# A nanobody against a DUF3263 protein

Our starting design is a nanobody that sits across a largely helical patch of its target, a DUF3263 domain-containing protein from an Acidimicrobiaceae bacterium.

Target sequence: MGRLTGHTRCVALSKMEMSLIEFERTWWADDQPKDSAIADQFSLTTAEYYEQLHALIDSDEALEHDPLVVRRLRRMRDRRRRERFGEIADSSGS

Starting nanobody: DVQLVESGGGLVQAGGSLGLSCAASGTLSEDYAMGWYRQAPGKQREMVATSLSDGTIFYADSAKGRFTISRDNAKNTVYLQMNSLKPEDTAVYYCNYKDLLSLEPYKNYWGQGTQVTVSS

Predicted complex (target, then binder):
Amino acid sequence: MGRLTGHTRCVALSKMEMSLIEFERTWWADDQPKDSAIADQFSLTTAEYYEQLHALIDSDEALEHDPLVVRRLRRMRDRRRRERFGEIADSSGS
Amino acid sequence: DVQLVESGGGLVQAGGSLGLSCAASGTLSEDYAMGWYRQAPGKQREMVATSLSDGTIFYADSAKGRFTISRDNAKNTVYLQMNSLKPEDTAVYYCNYKDLLSLEPYKNYWGQGTQVTVSS
Repeated sequence: MGRLTGHTRCVALSKMEMSLIEFERTWWADDQPKDSAIADQFSLTTAEYYEQLHALIDSDEALEHDPLVVRRLRRMRDRRRRERFGEIADSSGS
Repeated sequence: DVQLVESGGGLVQAGGSLGLSCAASGTLSEDYAMGWYRQAPGKQREMVATSLSDGTIFYADSAKGRFTISRDNAKNTVYLQMNSLKPEDTAVYYCNYKDLLSLEPYKNYWGQGTQVTVSS
């Protein structure tokens, strides 16, 4: 308990986290279904994968690492939210 | 839906050049990838070059330094300039459009393909 810092380990991405971003950068290039590629590469269910991915893309470290991919993933998440709930955001803005 | 119109292709001697073009029409996504894949006889279809709507460009290793993809955003058209062609570049070249905001893996659109033949 000799450490005086209150820092979390948020400065560097893990190898797993970098692999998620790299996969998202290039998965579209192959003809393999995405769910199958996720299981093959990460040994995760689709639900487990997206839980980790969504937590990752909210971090500043991920944005700094690959701004274009992370911003695209944030747009995809936001579009999915709108499609599930229709145009709720428009009505709430009145 | 998206429709793709391809043009270009043909027969050329090794060392020669060809240009391909592909125009997209219909309802386009805010984020999409558009580019070229090729399939040689007996081989799997492979990505050659892709331009994302945000300006990012990807090349397969086999195309780097020889092929150039470009786009005309006003016409929603991508062009592939192929230089220093080799017999192993012989394939059917397919234009491809992918909606990158869709979670459905089948929101791909393909052109009918154009033959590129490079003779030795």

Numbering runs sequentially along each chain, with no antibody scheme. The binder's Ala33, Thr50, Leu52, Phe58, Lys98 and Leu100 gather around target Trp28, while framework Tyr37 hydrogen-bonds to the backbone of target Trp28 and Ala29. Binder Asp31 forms a salt bridge with target Arg75, and binder Arg45 forms one with the target's own Asp31. Three CDR3 leucines reach target Arg72, Met76, Arg79 and Arg80.

Every structure and effect here is computed, and none has been confirmed by experiment. Each round alters the parent sequence, meaning the best design so far.

## The flanks of CDR1 and CDR3

Round 1. Hypothetically, would Y32V/K107Y make this nanobody worse at binding the target, or better?

Prediction: Worse. The variant has no reliable placement on the target. Neither Tyr32 in CDR1 nor Lys107 in CDR3 touches the target steadily in the parent, so lost contacts do not explain it. The Tyr32 ring may help shape its loop, but this pair cannot tell us.

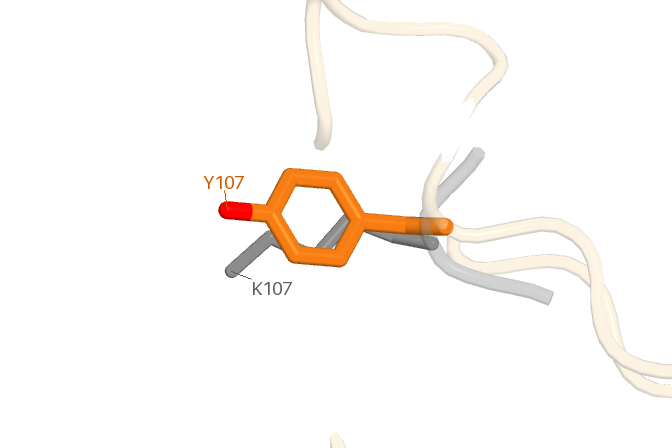
K107Y, with no target residue near enough to draw; close-ups show the old side chain in gray, the new in orange and target residues in blue. In every panel, a dashed line is a polar contact in that particular model; a bond that most other predictions lack is treated as absent in the text.

Round 2. How would L103I/K107Y change engagement with the target?

Prediction: It strengthens engagement. In CDR3, Ile103 rests against target Arg80 as the leucine did, while Tyr107 gains a contact with target Trp27. Two aromatic side chains meeting could explain the gain, though neither substitution is tested alone. Both enter the parent sequence.

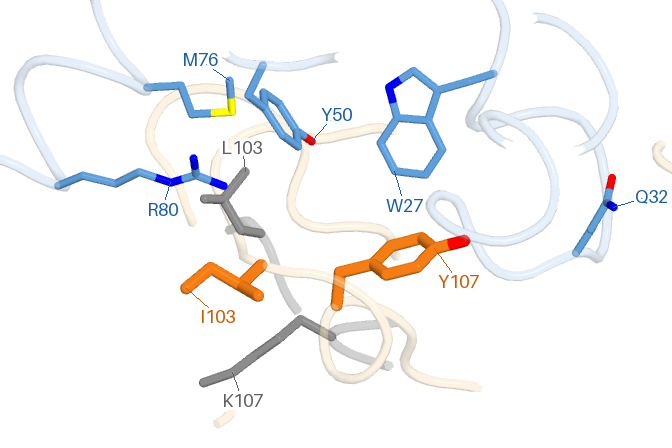
L103I/K107Y with target Trp27, Gln32, Tyr50, Met76 and Arg80.

## Around the target's tryptophans and Met76

Round 3. True or false: L52Q/L100F strengthens binding.

Prediction: False; binding gets much weaker. In the parent, Leu52 in CDR2 and Leu100 in CDR3 both lie against target Trp28, and Leu100 also meets target Arg72. With one made polar and the other enlarged, no dependable arrangement emerges. Either change could be responsible.

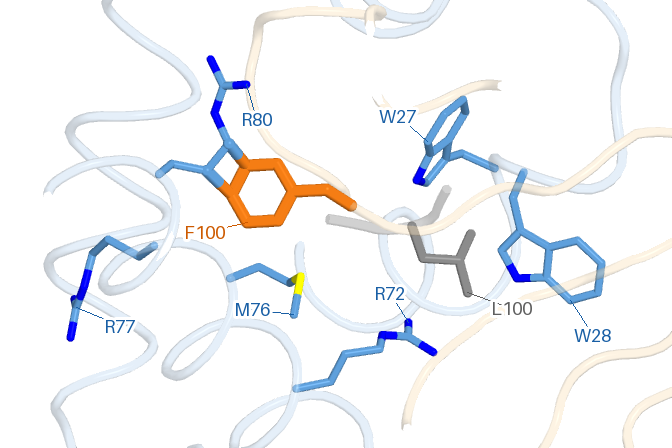
L100F with target Trp27, Trp28, Arg72, Met76, Arg77 and Arg80.

Round 4. What is your verdict on I103L/Y107H: a help, a hindrance, or neither?

Prediction: A hindrance. The complex becomes uncertain. Position 103, beside target Arg80, returns to its original leucine, and histidine replaces the tyrosine on target Trp27. A smaller, more polar ring may suit that tryptophan less well, but the two effects are entangled.

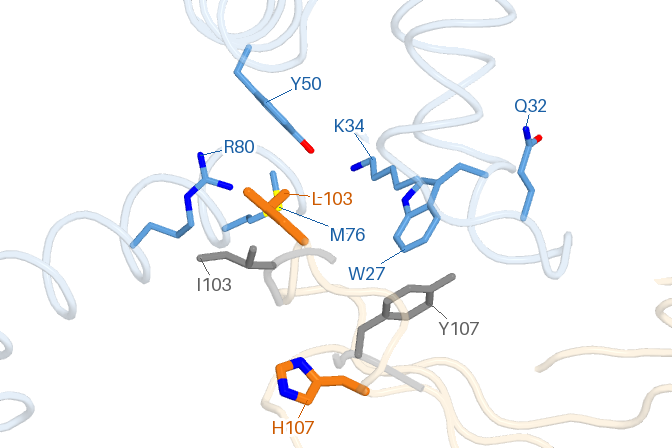
I103L/Y107H with target Trp27, Gln32, Lys34, Tyr50, Met76 and Arg80.

Round 5. If T56Q/K98E were the only difference from the parent sequence, would binding remain the same?

Prediction: No, it would fall sharply. Thr56 in CDR2 only grazes target Leu68, whereas Lys98 in CDR3 lies along target Trp28 and hydrogen-bonds to its backbone. The variant finds no convincing position. Glutamate cannot donate lysine's hydrogen bond and brings negative charge near target Asp30, making it the likelier suspect, though an unproven one.

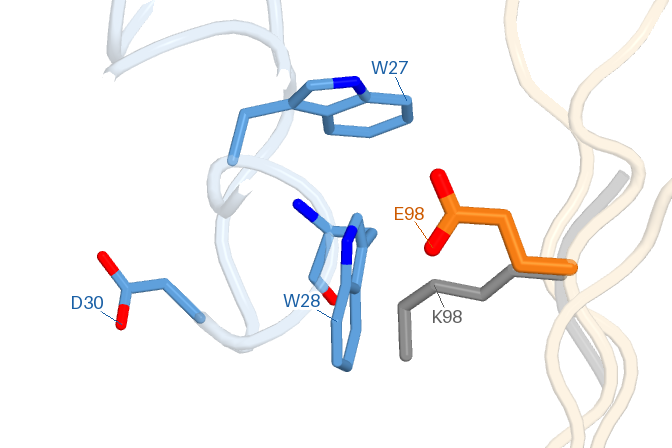
K98E, laid onto the earlier design's pose, with target Trp27, Trp28 and Asp30.

Round 6. Up, down, or flat: how does L101I affect binding?

Prediction: Down. Leu101 in CDR3 spans target Met76 and Arg79, but isoleucine keeps only Arg79. The parent's salt bridge from binder Asp99 to that arginine also disappears. The two side chains are equal in size, so isoleucine's branch next to the backbone probably gives it the less suitable shape.

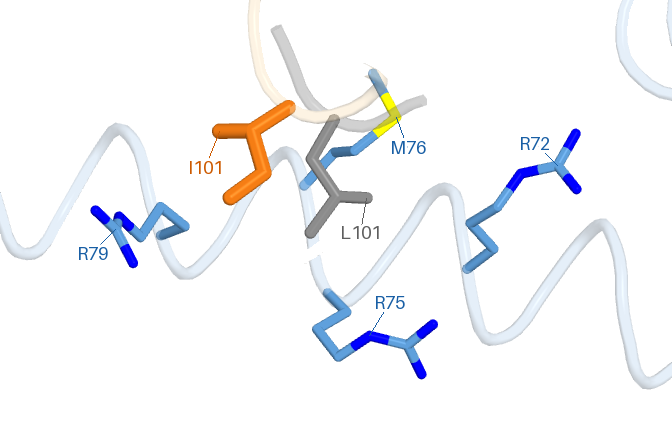
L101I with target Arg72, Arg75, Met76 and Arg79.

Round 7. Would T50L/K98W make the nanobody worse at binding, or better?

Prediction: Much worse. Thr50 in CDR2 and Lys98 both press against target Trp28, and with larger residues at both sites the model cannot place the binder with confidence. Crowding is plausible, as is loss of the lysine's hydrogen bond. We cannot divide the blame.

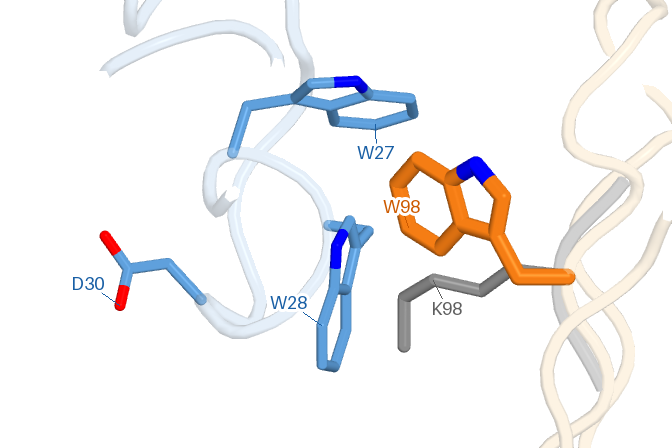
K98W, laid onto the earlier design's pose, with target Trp27, Trp28 and Asp30.

Round 8. How would L100F alone change engagement?

Prediction: It weakens engagement greatly. Leucine fits against target Trp28 and Arg72, while phenylalanine leaves no trustworthy complex. Both are hydrophobic, so the rigid, broader ring probably fits this space poorly. This substitution could by itself account for round 3.

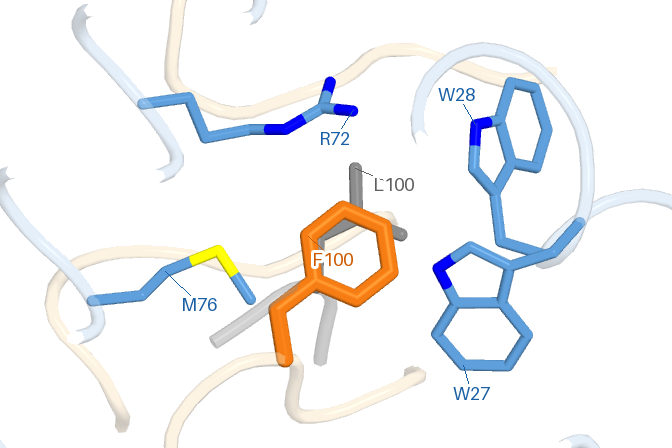
L100F with target Trp27, Trp28, Arg72 and Met76.

Round 9. True or false: L101I/Y107N improves binding.

Prediction: False; binding gets weaker. Ile101 again loses target Met76, this time touching Arg79 and Arg80 and making a backbone hydrogen bond to Arg80. Asn107 gives up the contact with target Trp27. Binder Glu30 and Asp31 gain salt bridges to target Arg79, while Asp99 loses its own and binder Asp31 leaves target Arg72. The new polar contacts apparently cannot repay these losses.

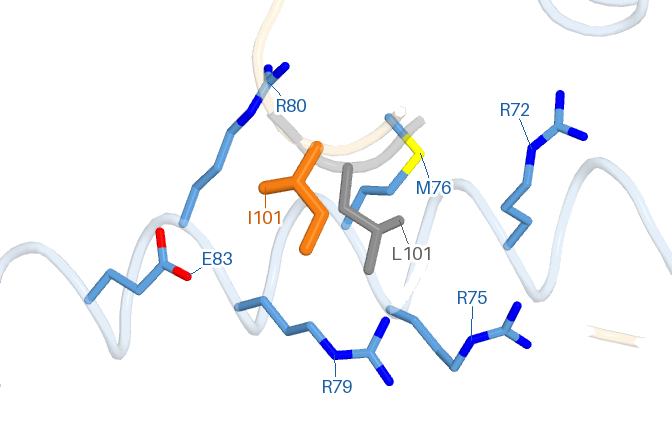
L101I with target Arg72, Arg75, Met76, Arg79, Arg80 and Glu83.

## Beside target Arg72 and Arg75

Round 10. Is D31Y a help, a hindrance, or neither?

Prediction: A serious hindrance. Binder Asp31 in CDR1 rests against target Arg72 and pairs with Arg75. Tyrosine removes the charge and adds bulk, and the binder's position becomes doubtful. A small acid seems well matched to this arginine-rich helix.

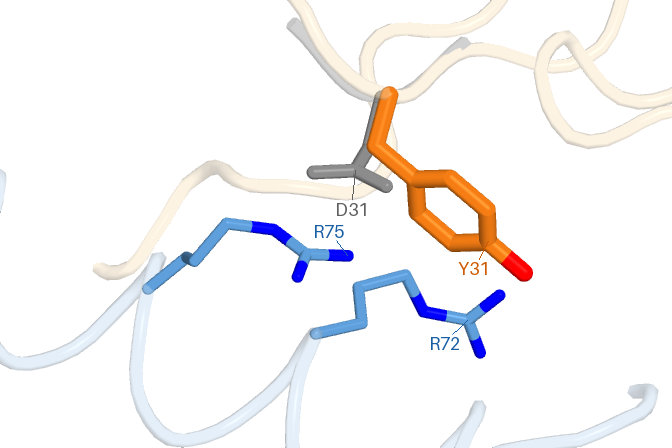
D31Y, laid onto the earlier design's pose, with target Arg72 and Arg75.

Round 11. With L100Q as the only change, would binding stay the same?

Prediction: No, it would decrease. Glutamine keeps target Trp28 but trades Arg72 for Met76, and the binder shifts. Binder Glu30 and Asp54 gain salt bridges to target Arg79 and Arg72, respectively, and Tyr37 meets target Asp31. However, Phe58 leaves target Trp28, Tyr37 loses its hydrogen bond to target Ala29, and the Asp99 bridge breaks. A flexible polar side chain seems to hold the arrangement less well than leucine.

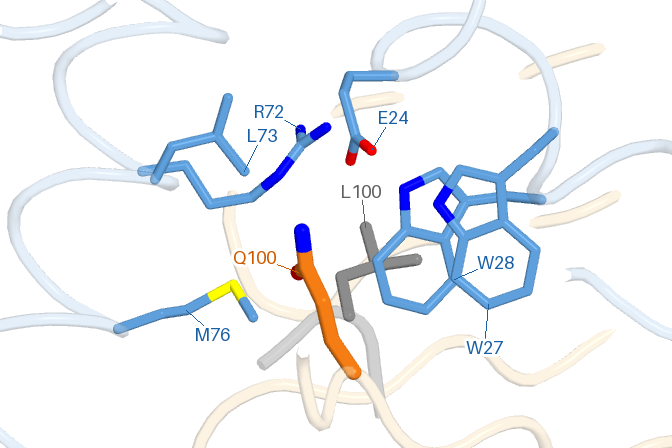
L100Q with target Glu24, Trp27, Trp28, Arg72, Leu73 and Met76.

Round 12. Up, down, or flat for L100Y?

Prediction: Far down. As with phenylalanine, replacing the leucine against target Trp28 and Arg72 leaves no credible placement. Both rings fare worse than the slimmer glutamine, suggesting that this site tolerates bulk even less than polarity.

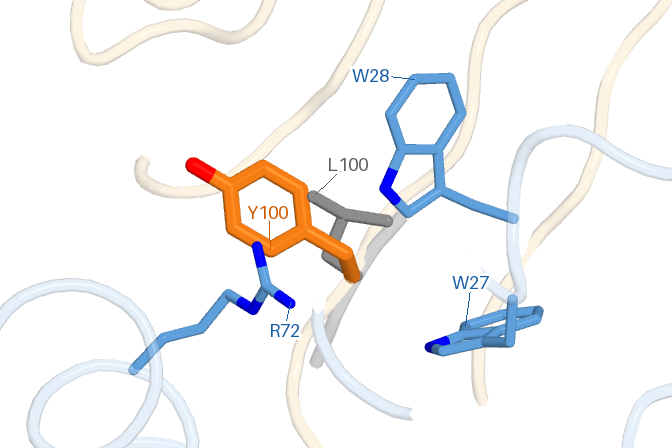
L100Y, laid onto the earlier design's pose, with target Trp27, Trp28 and Arg72.

## CDR2 and the neighbouring loops

Round 13. Suppose we make F58D: is binding worse or better?

Prediction: Much worse. Phe58 in CDR2 lays its ring against target Trp28, and with aspartate the complex is no longer well defined. A short, charged side chain probably cannot replace that broad nonpolar surface, and shielding its charge from water would be costly.

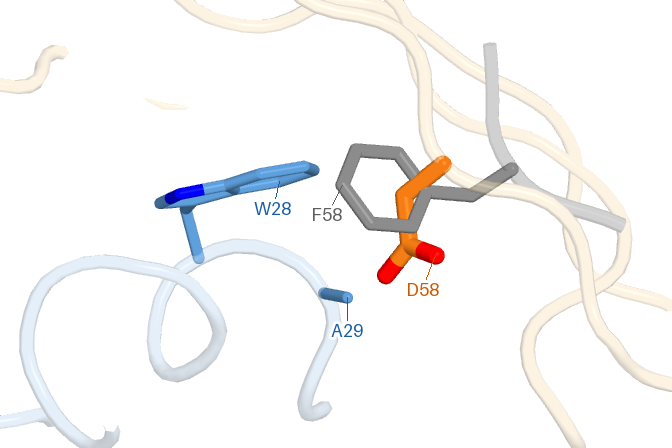
F58D with target Trp28 and Ala29.

Round 14. What would S29G/L52F do to engagement?

Prediction: It weakens engagement. Glycine removes the faint contact between Ser29 in CDR1 and target Arg79. Phe52 keeps target Trp28 and adds Arg72, but the binder moves. Leu100 leaves target Trp28 for Met76, binder Tyr106 meets target Trp27, binder Asp31 leaves target Arg72, and the Asp99 bridge is lost. The ring may be displacing its neighbours, or glycine may loosen CDR1.

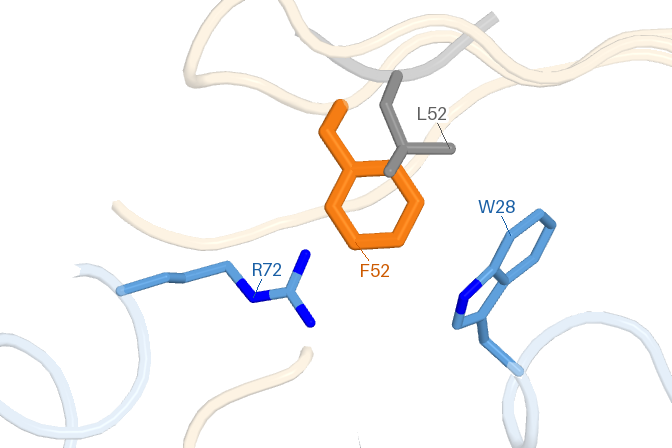
L52F with target Trp28 and Arg72.

Round 15. True or false: S102N strengthens binding.

Prediction: False; binding gets weaker. Serine and asparagine at this CDR3 position both just brush target Arg79, so the contacts offer no explanation.

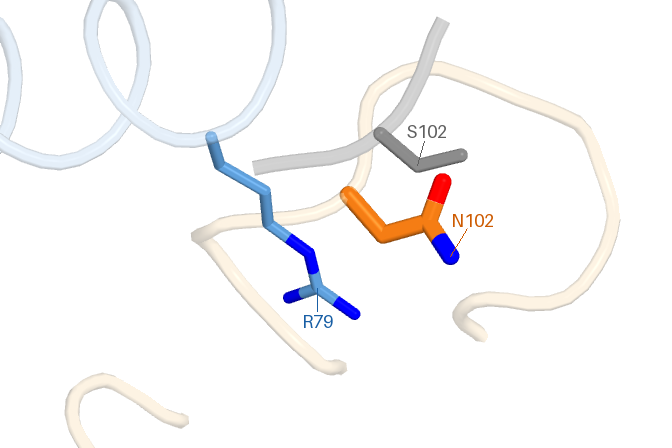
S102N with target Arg79.

Round 16. Your verdict on L52Q alone: a help, a hindrance, or neither?

Prediction: A great help. Gln52 stays against target Trp28 as the leucine did, and its neighbours gain contacts: binder Thr56 with target Trp28, Thr50 with target Ala29, and Tyr37 with target Asp31. Glutamine's unbranched stem may let CDR2 settle closer while its polar tip stays exposed to water. In round 3, L100F evidently masked this benefit. L52Q joins the parent sequence.

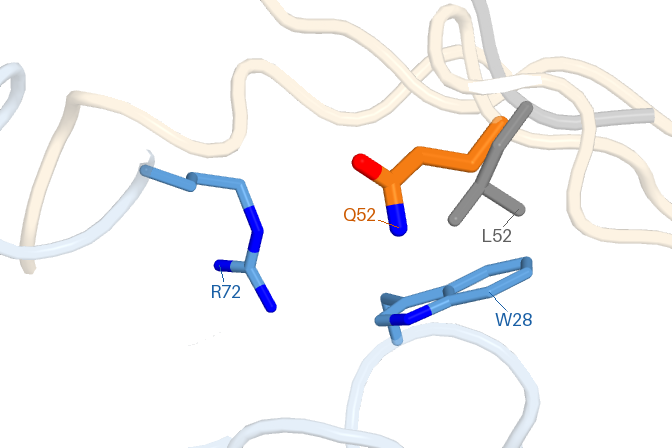
L52Q with target Trp28 and Arg72.

## What this target wants from a binder

The best design carries L52Q/L103I/K107Y. It is predicted to bind far better than the start, with a confidently modelled interface.

Final nanobody: DVQLVESGGGLVQAGGSLGLSCAASGTLSEDYAMGWYRQAPGKQREMVATSQSDGTIFYADSAKGRFTISRDNAKNTVYLQMNSLKPEDTAVYYCNYKDLLSIEPYYNYWGQGTQVTVSS

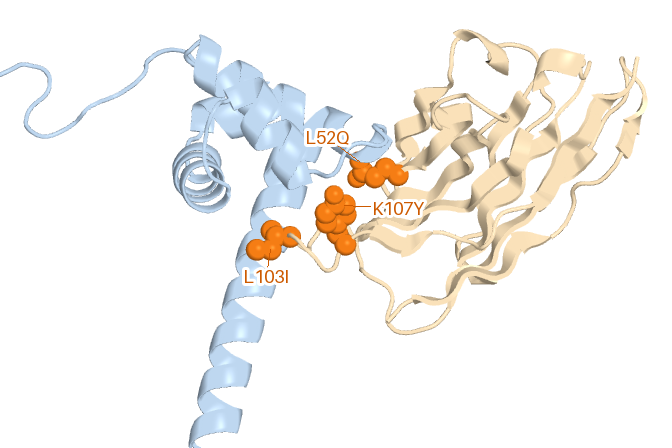
The whole final complex, with the target pale blue, the binder pale orange and side chains that differ from the start as orange spheres.

The predictions favor a close fit around target Trp28, supplied by binder Ala33, Thr50, Gln52, Thr56, Phe58, Lys98 and Leu100. The clearest preferences are leucine at 100, phenylalanine over aspartate at 58, and glutamine over leucine at 52. Lys98 and Tyr37 add hydrogen bonds to the target's backbone, although Lys98 is only ever changed in pairs and Tyr37 is untested.

Along the target's arginine-rich helix, the models favor binder Asp31 facing Arg75 and Leu101 reaching Met76. The salt bridge from binder Asp99 to target Arg79 is lost in several poorer variants and seems worth keeping. Tyr107 and Ile103 are supported as a pair. In the final model, Tyr107 lies against target Trp27 and Lys34 and hydrogen-bonds to the Lys34 backbone, while Ile103 now meets target Tyr50. Binder Glu104 sits near the like-charged target Asp35, a possible strain that remains untested.

The predictions argue against aromatic rings or glutamine at binder position 100, isoleucine at 101, tyrosine at 31, aspartate at 58 and asparagine at 102. They also discourage trading the packing around target Trp28 and Met76 for extra salt bridges elsewhere.